The target is oxidized purine nucleoside triphosphate hydrolase from Thermaceae, an enzyme that breaks down damaged nucleotides.

Target sequence: MTLCAEVFVLDRPNGRMLLGRKKLGLGAGNYQGFGGKLEPGETLAQCAVRELWEESGLKAKEDNLWYMAHLIFLFPNKPQWSQDVHVFRLEHWEGEPQETEEMKPEWFDLKTLPLTQMWDDVQYWLPQALEGARPKLRFIYAADGRKVERIEGLE

Starting design, a 65-residue minibinder: MTVEEQIEEKVNKYKDRLPKDPEAQRKLHKDIMEIAKEYRERGDEELRREALREGFKASMAVRIQ

The site is a target helix bearing V49, R50, W53 and E54, together with loops that include E39, K59, E94, Q98 and E101. The binder faces it with its second and third helices. Every structure and binding effect described here is computed, not measured. Each mutant is made from the parent, meaning the best design so far, and compared with it.

What does R40Y + S59E do to the starting design?

Prediction: The effect is strongly negative. In the parent, R40 on helix 2 forms a salt bridge with target E101, while S59 on helix 3 rests against target W53 and makes a backbone hydrogen bond to target K59. Tyrosine removes a charge and glutamate puts one beside an aromatic ring. Either could hurt, but the mutant has no reliable pose to inspect. The parent stays.

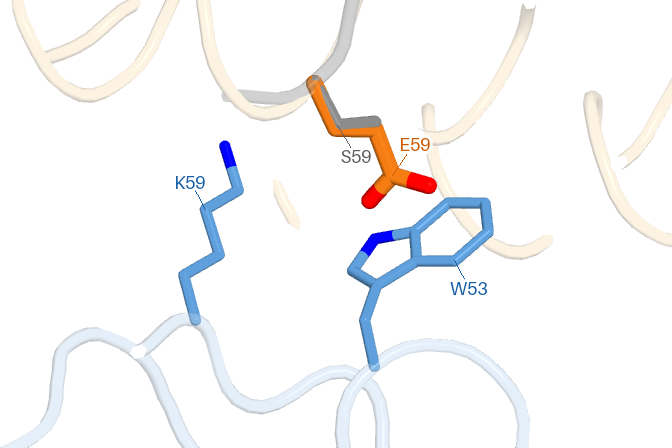
S59E laid onto the parent's pose, with the old side chain gray, the new one orange, and target W53 and K59 blue. Dashes in these pictures mark polar contacts in a single prediction; the discussion ignores those that don't recur across predictions.

How does R49Q, on helix 3, fare?

Prediction: Affinity decreases. Binder R49 pairs with target E39, and neutral glutamine cannot keep that salt bridge. This may be the cost, though the mutant's placement is uncertain. The edit is dropped.

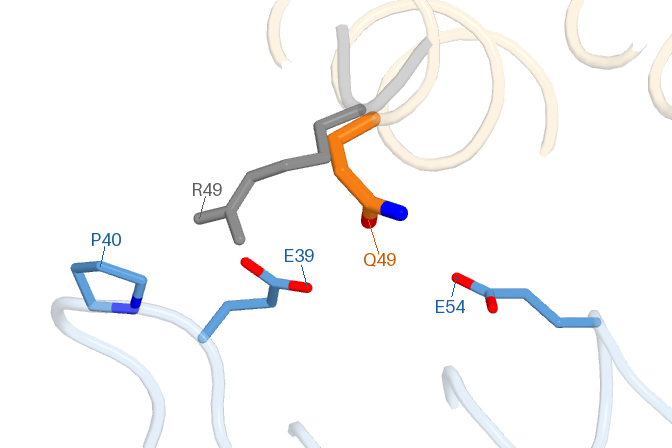
R49Q laid onto the parent's pose, with target E39, P40 and E54.

What happens with I32K + L52E?

Prediction: Affinity decreases sharply. Binder I32 on helix 2 lies against target W53, and binder L52 on helix 3 against target E54. No convincing complex forms with charges at these positions. Lost hydrophobic packing and repulsion from E54 are both plausible causes, and neither edit is kept.

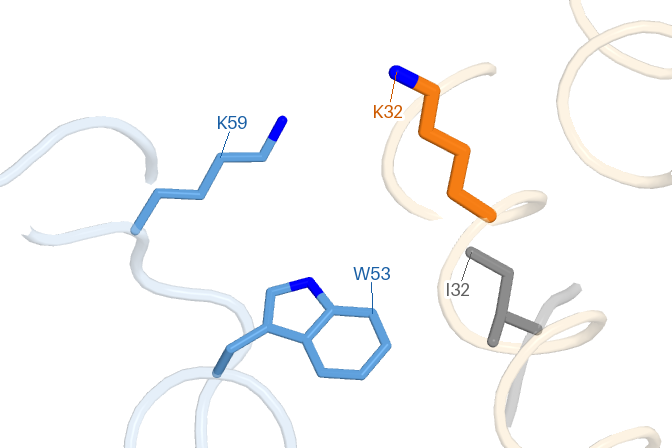
I32K laid onto the parent's pose, with target W53 and K59.

What about Q25W, on helix 2?

Prediction: The effect is negative. The parent's glutamine hydrogen-bonds to target K59. Tryptophan is much bulkier and lacks the amide, so it probably forfeits that bond, although its contacts cannot be assigned. Q25 stays.

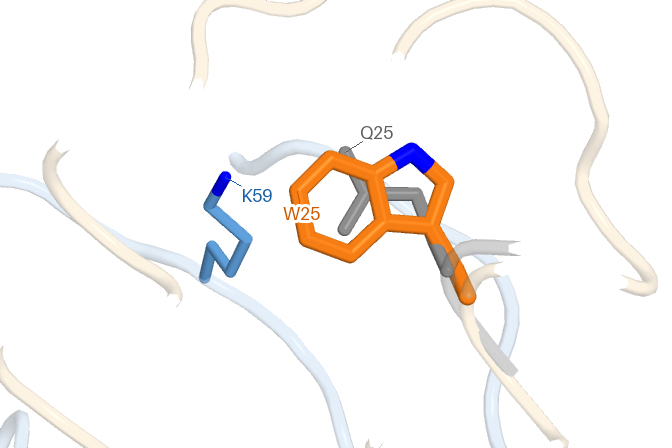
Q25W beside target K59.

What follows from F56H, on helix 3?

Prediction: Affinity increases, and this mutant becomes the parent. Histidine sits against target V49, R50 and W53, just as phenylalanine does. The contacts therefore do not explain the gain, though a smaller, more polar ring may suit a patch that includes an arginine.

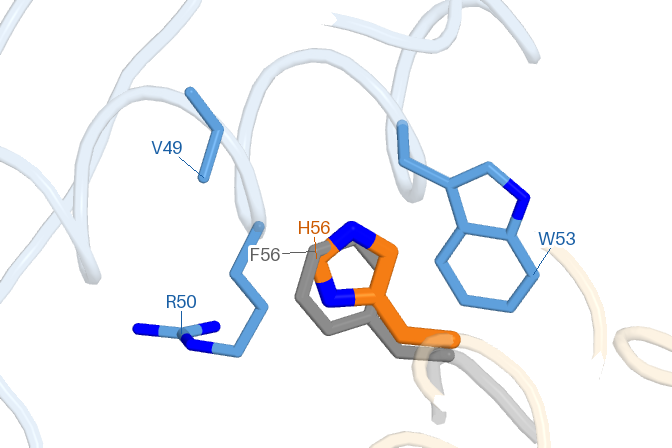
F56H with target V49, R50 and W53.

How does the binder respond to H29E, on helix 2?

Prediction: The effect is large and negative, so H29 stays. In the parent, this histidine touches target W53 and G57 and hydrogen-bonds to the W53 backbone and to target Q98. The mutant finds no dependable pose, perhaps because glutamate offers neither a ring to pack nor a side-chain donor for a backbone carbonyl.

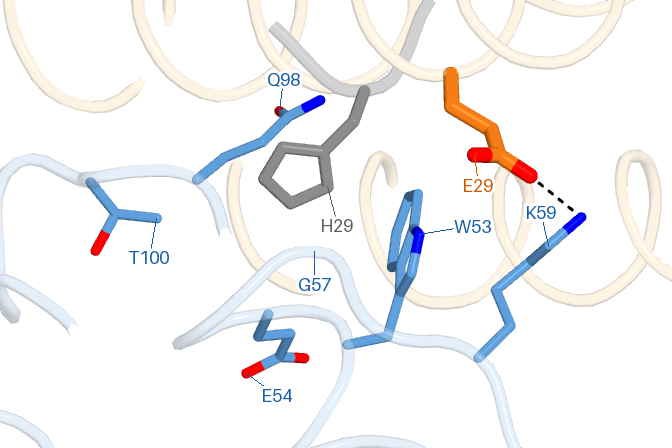
H29E among target W53, E54, G57, K59, Q98 and T100.

What does G55M + H56V do on helix 3?

Prediction: Affinity decreases greatly, and both edits are discarded. Binder G55 only grazes target W53, while binder H56 covers target V49, R50 and W53. Methionine may crowd the interface, and short, branched valine may not replace a ring. With no trustworthy pose and two edits at once, the cause remains open.

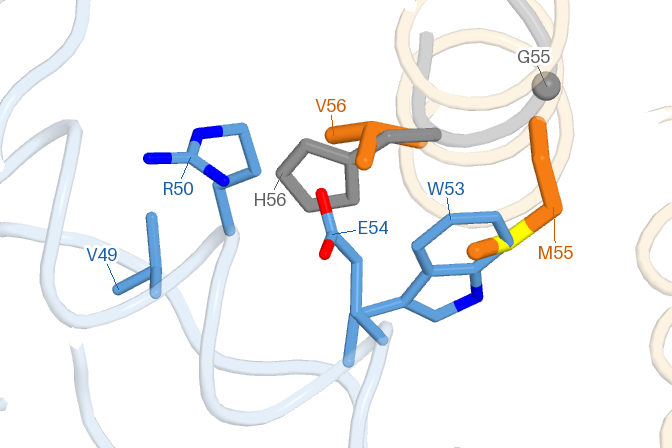
G55M + H56V laid onto the parent's pose, with target V49, R50, W53 and E54.

And K27E, on helix 2?

Prediction: The effect is positive, and the edit is carried forward. Neither residue has a lasting contact with the target. Elsewhere, binder H29 gains packing against target Q98, binder R63 is no longer near the like charge of target K61, and binder I64 loses its backbone hydrogen bond to target E94. Reduced repulsion might help, but any link to the edit is indirect.

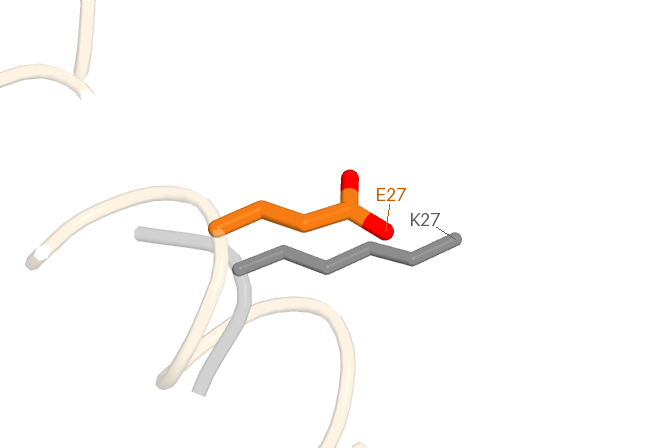
K27E, with no target residue close enough to draw.

What comes of R40N + G55L?

Prediction: A steep decrease in affinity leaves the parent in place. R40 has no stable target contact in this parent, G55 just brushes target W53, and the mutant cannot be placed reliably. As with G55M, added bulk near W53 is a suspect, but neither mutant isolates it.

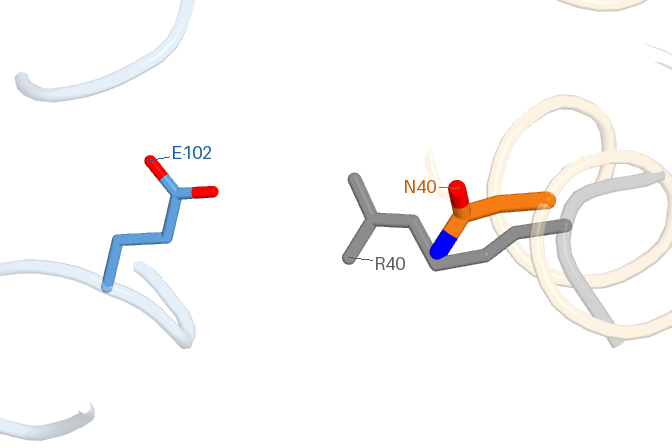
R40N laid onto the parent's pose, with target E102.

How does P19G + E50R fare?

Prediction: Affinity increases, and both edits join the parent. Binder positions 19, in a loop, and 50, on helix 3, make no persistent target contact before or after. Binder M33 loses its contact with target E54. The edits should loosen the loop and add positive charge, but the interface offers no explanation for the gain.

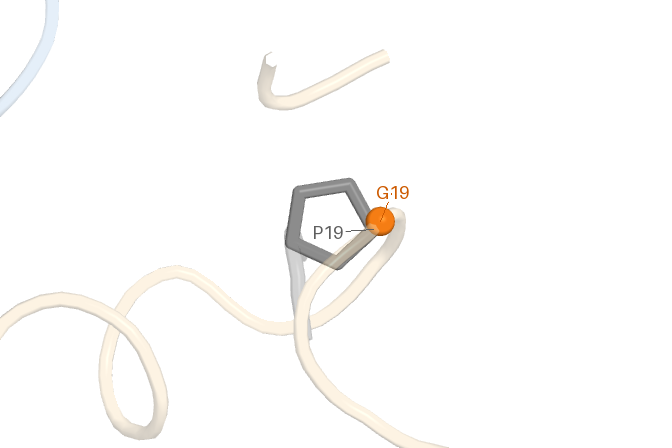
P19G, with no target residue close enough to draw.

What happens with R49I?

Prediction: Affinity is about unchanged, and R49 stays. By now the arginine only skims target E39, so there is probably little to lose. Isoleucine packs against E39, and binder R53 gains a hydrogen bond to the backbone of target P40. Meanwhile, binder H29 and K37 lose packing against target G57 and E101, respectively.

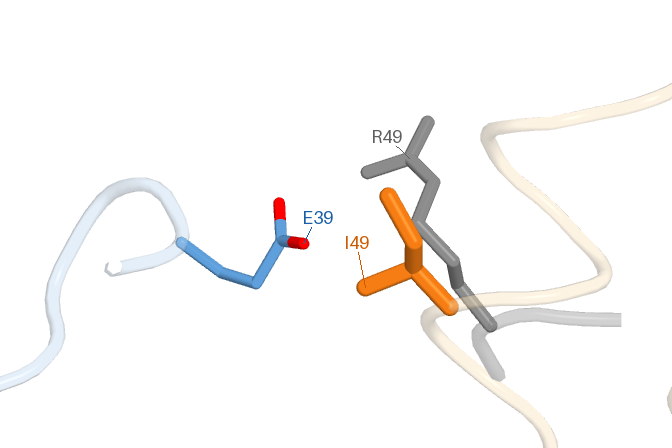
R49I beside target E39.

What does R26A + S59T do?

Prediction: The effect is positive, making this the new parent. On helix 2, alanine still touches target Q98. Threonine keeps serine's contact with target W53 and its backbone hydrogen bond to target K59, and now also packs against K59. Binder Q25 trades its hydrogen bond to K59 for packing. Threonine's extra methyl may improve the fit, but neither edit can be credited alone.

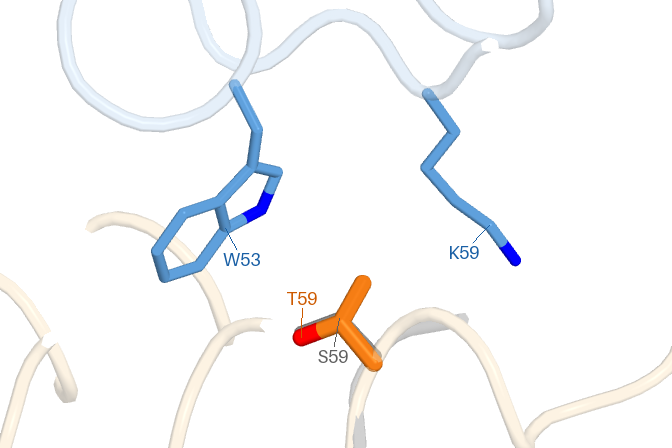
S59T with target W53 and K59.

What about H29T + M60D?

Prediction: Affinity decreases heavily, and the pair is dropped. Binder T29 hydrogen-bonds to target W53 and touches it and target Q98, but lacks histidine's bond to the W53 backbone and its contact with target G57. On helix 3, D60 replaces methionine's packing against target K59 with a salt bridge. Among other shifts, binder K37 loses its salt bridge to target E101, and binder T59 its backbone bond to K59. The new polar contacts apparently fail to repay these losses.

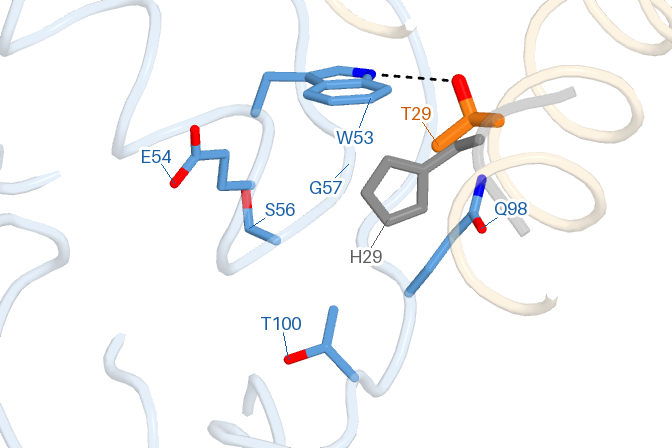
H29T among target W53, E54, S56, G57, Q98 and T100.

How does the binder respond to L52W?

Prediction: The effect is strongly negative, so leucine stays. It fits against target E54, whereas the tryptophan mutant has no well-defined pose. The space may be too small for an indole ring.

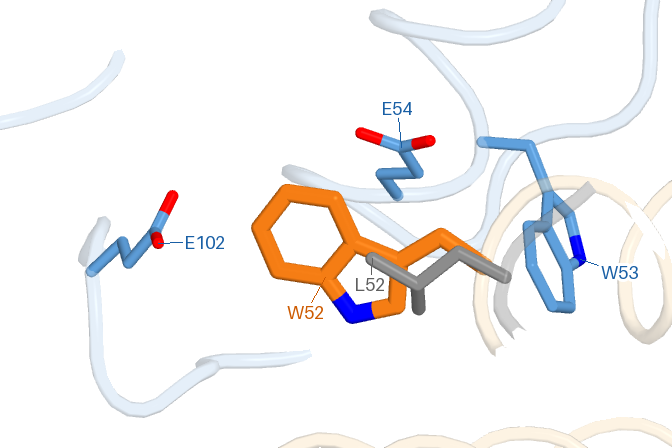
L52W with target W53, E54 and E102.

What comes of H29F + I64H?

Prediction: Affinity increases, and both edits are kept. Phenylalanine gives up the hydrogen bond to the target's W53 backbone but extends the packing from W53 and G57 to target E54, S56, Q98 and T100. In the binder's terminal loop, I64 hardly reaches target E94, while H64 lies against it and forms a hydrogen bond. Either change could supply the gain.

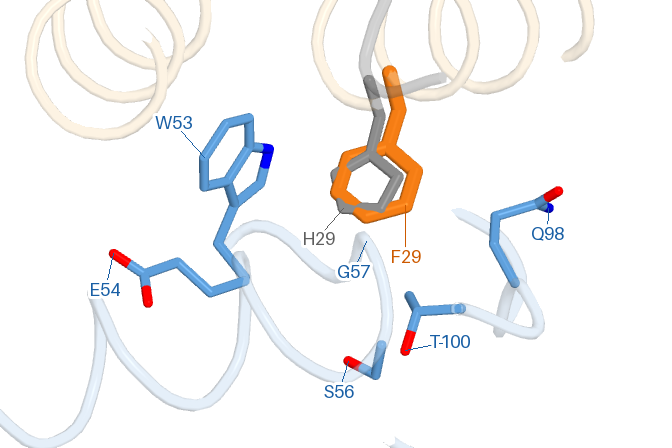
H29F among target W53, E54, S56, G57, Q98 and T100.

And T59M?

Prediction: The effect is roughly neutral, and T59 stays. Methionine keeps the packing against target W53 and K59 and the backbone hydrogen bond to K59. Its extra length seems tolerated but finds no new partner.

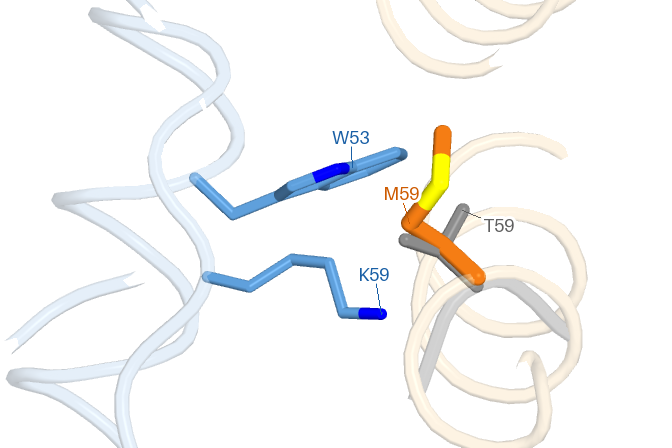
T59M with target W53 and K59.

Which design is best overall?

It carries P19G + R26A + K27E + H29F + E50R + F56H + S59T + I64H. Its predicted affinity is far above that of the start, and its interface is modelled with confidence.

Final sequence: MTVEEQIEEKVNKYKDRLGKDPEAQAELFKDIMEIAKEYRERGDEELRRRALREGHKATMAVRHQ

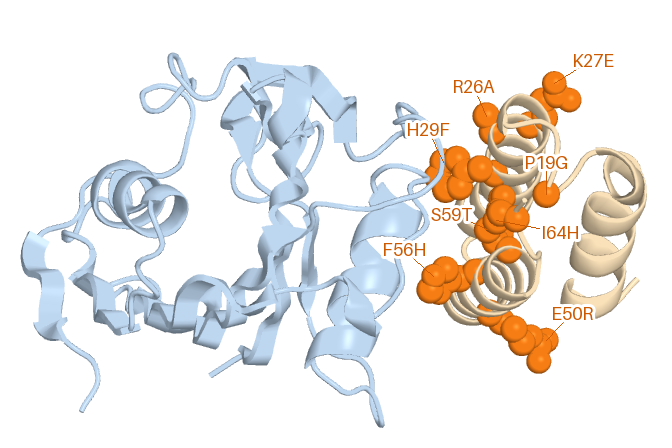
The final complex, with the target pale blue, the binder pale orange, and side chains that differ from the start as orange spheres.

What does this target want from a binder?

The predictions favor surrounding target W53 with rings at binder positions 29 and 56 (phenylalanine and histidine), hydrophobic I32 and M33, and an uncharged residue at 59, such as threonine or methionine. Around this core, the best design sets binder L52 against target E54 and binder Q25 and M60 against target K59. Its positive K37 and R40 pair with target E101, and its H64 hydrogen-bonds to target E94.

On the binder, the predictions disfavor glutamate at 29, tryptophan at 25 or 52, and glutamine at 49 while the arginine there holds a salt bridge. On the weaker evidence of paired edits, they also favor keeping G55 small, retaining both rings, and avoiding new charges at 32, 52, 59 and 60.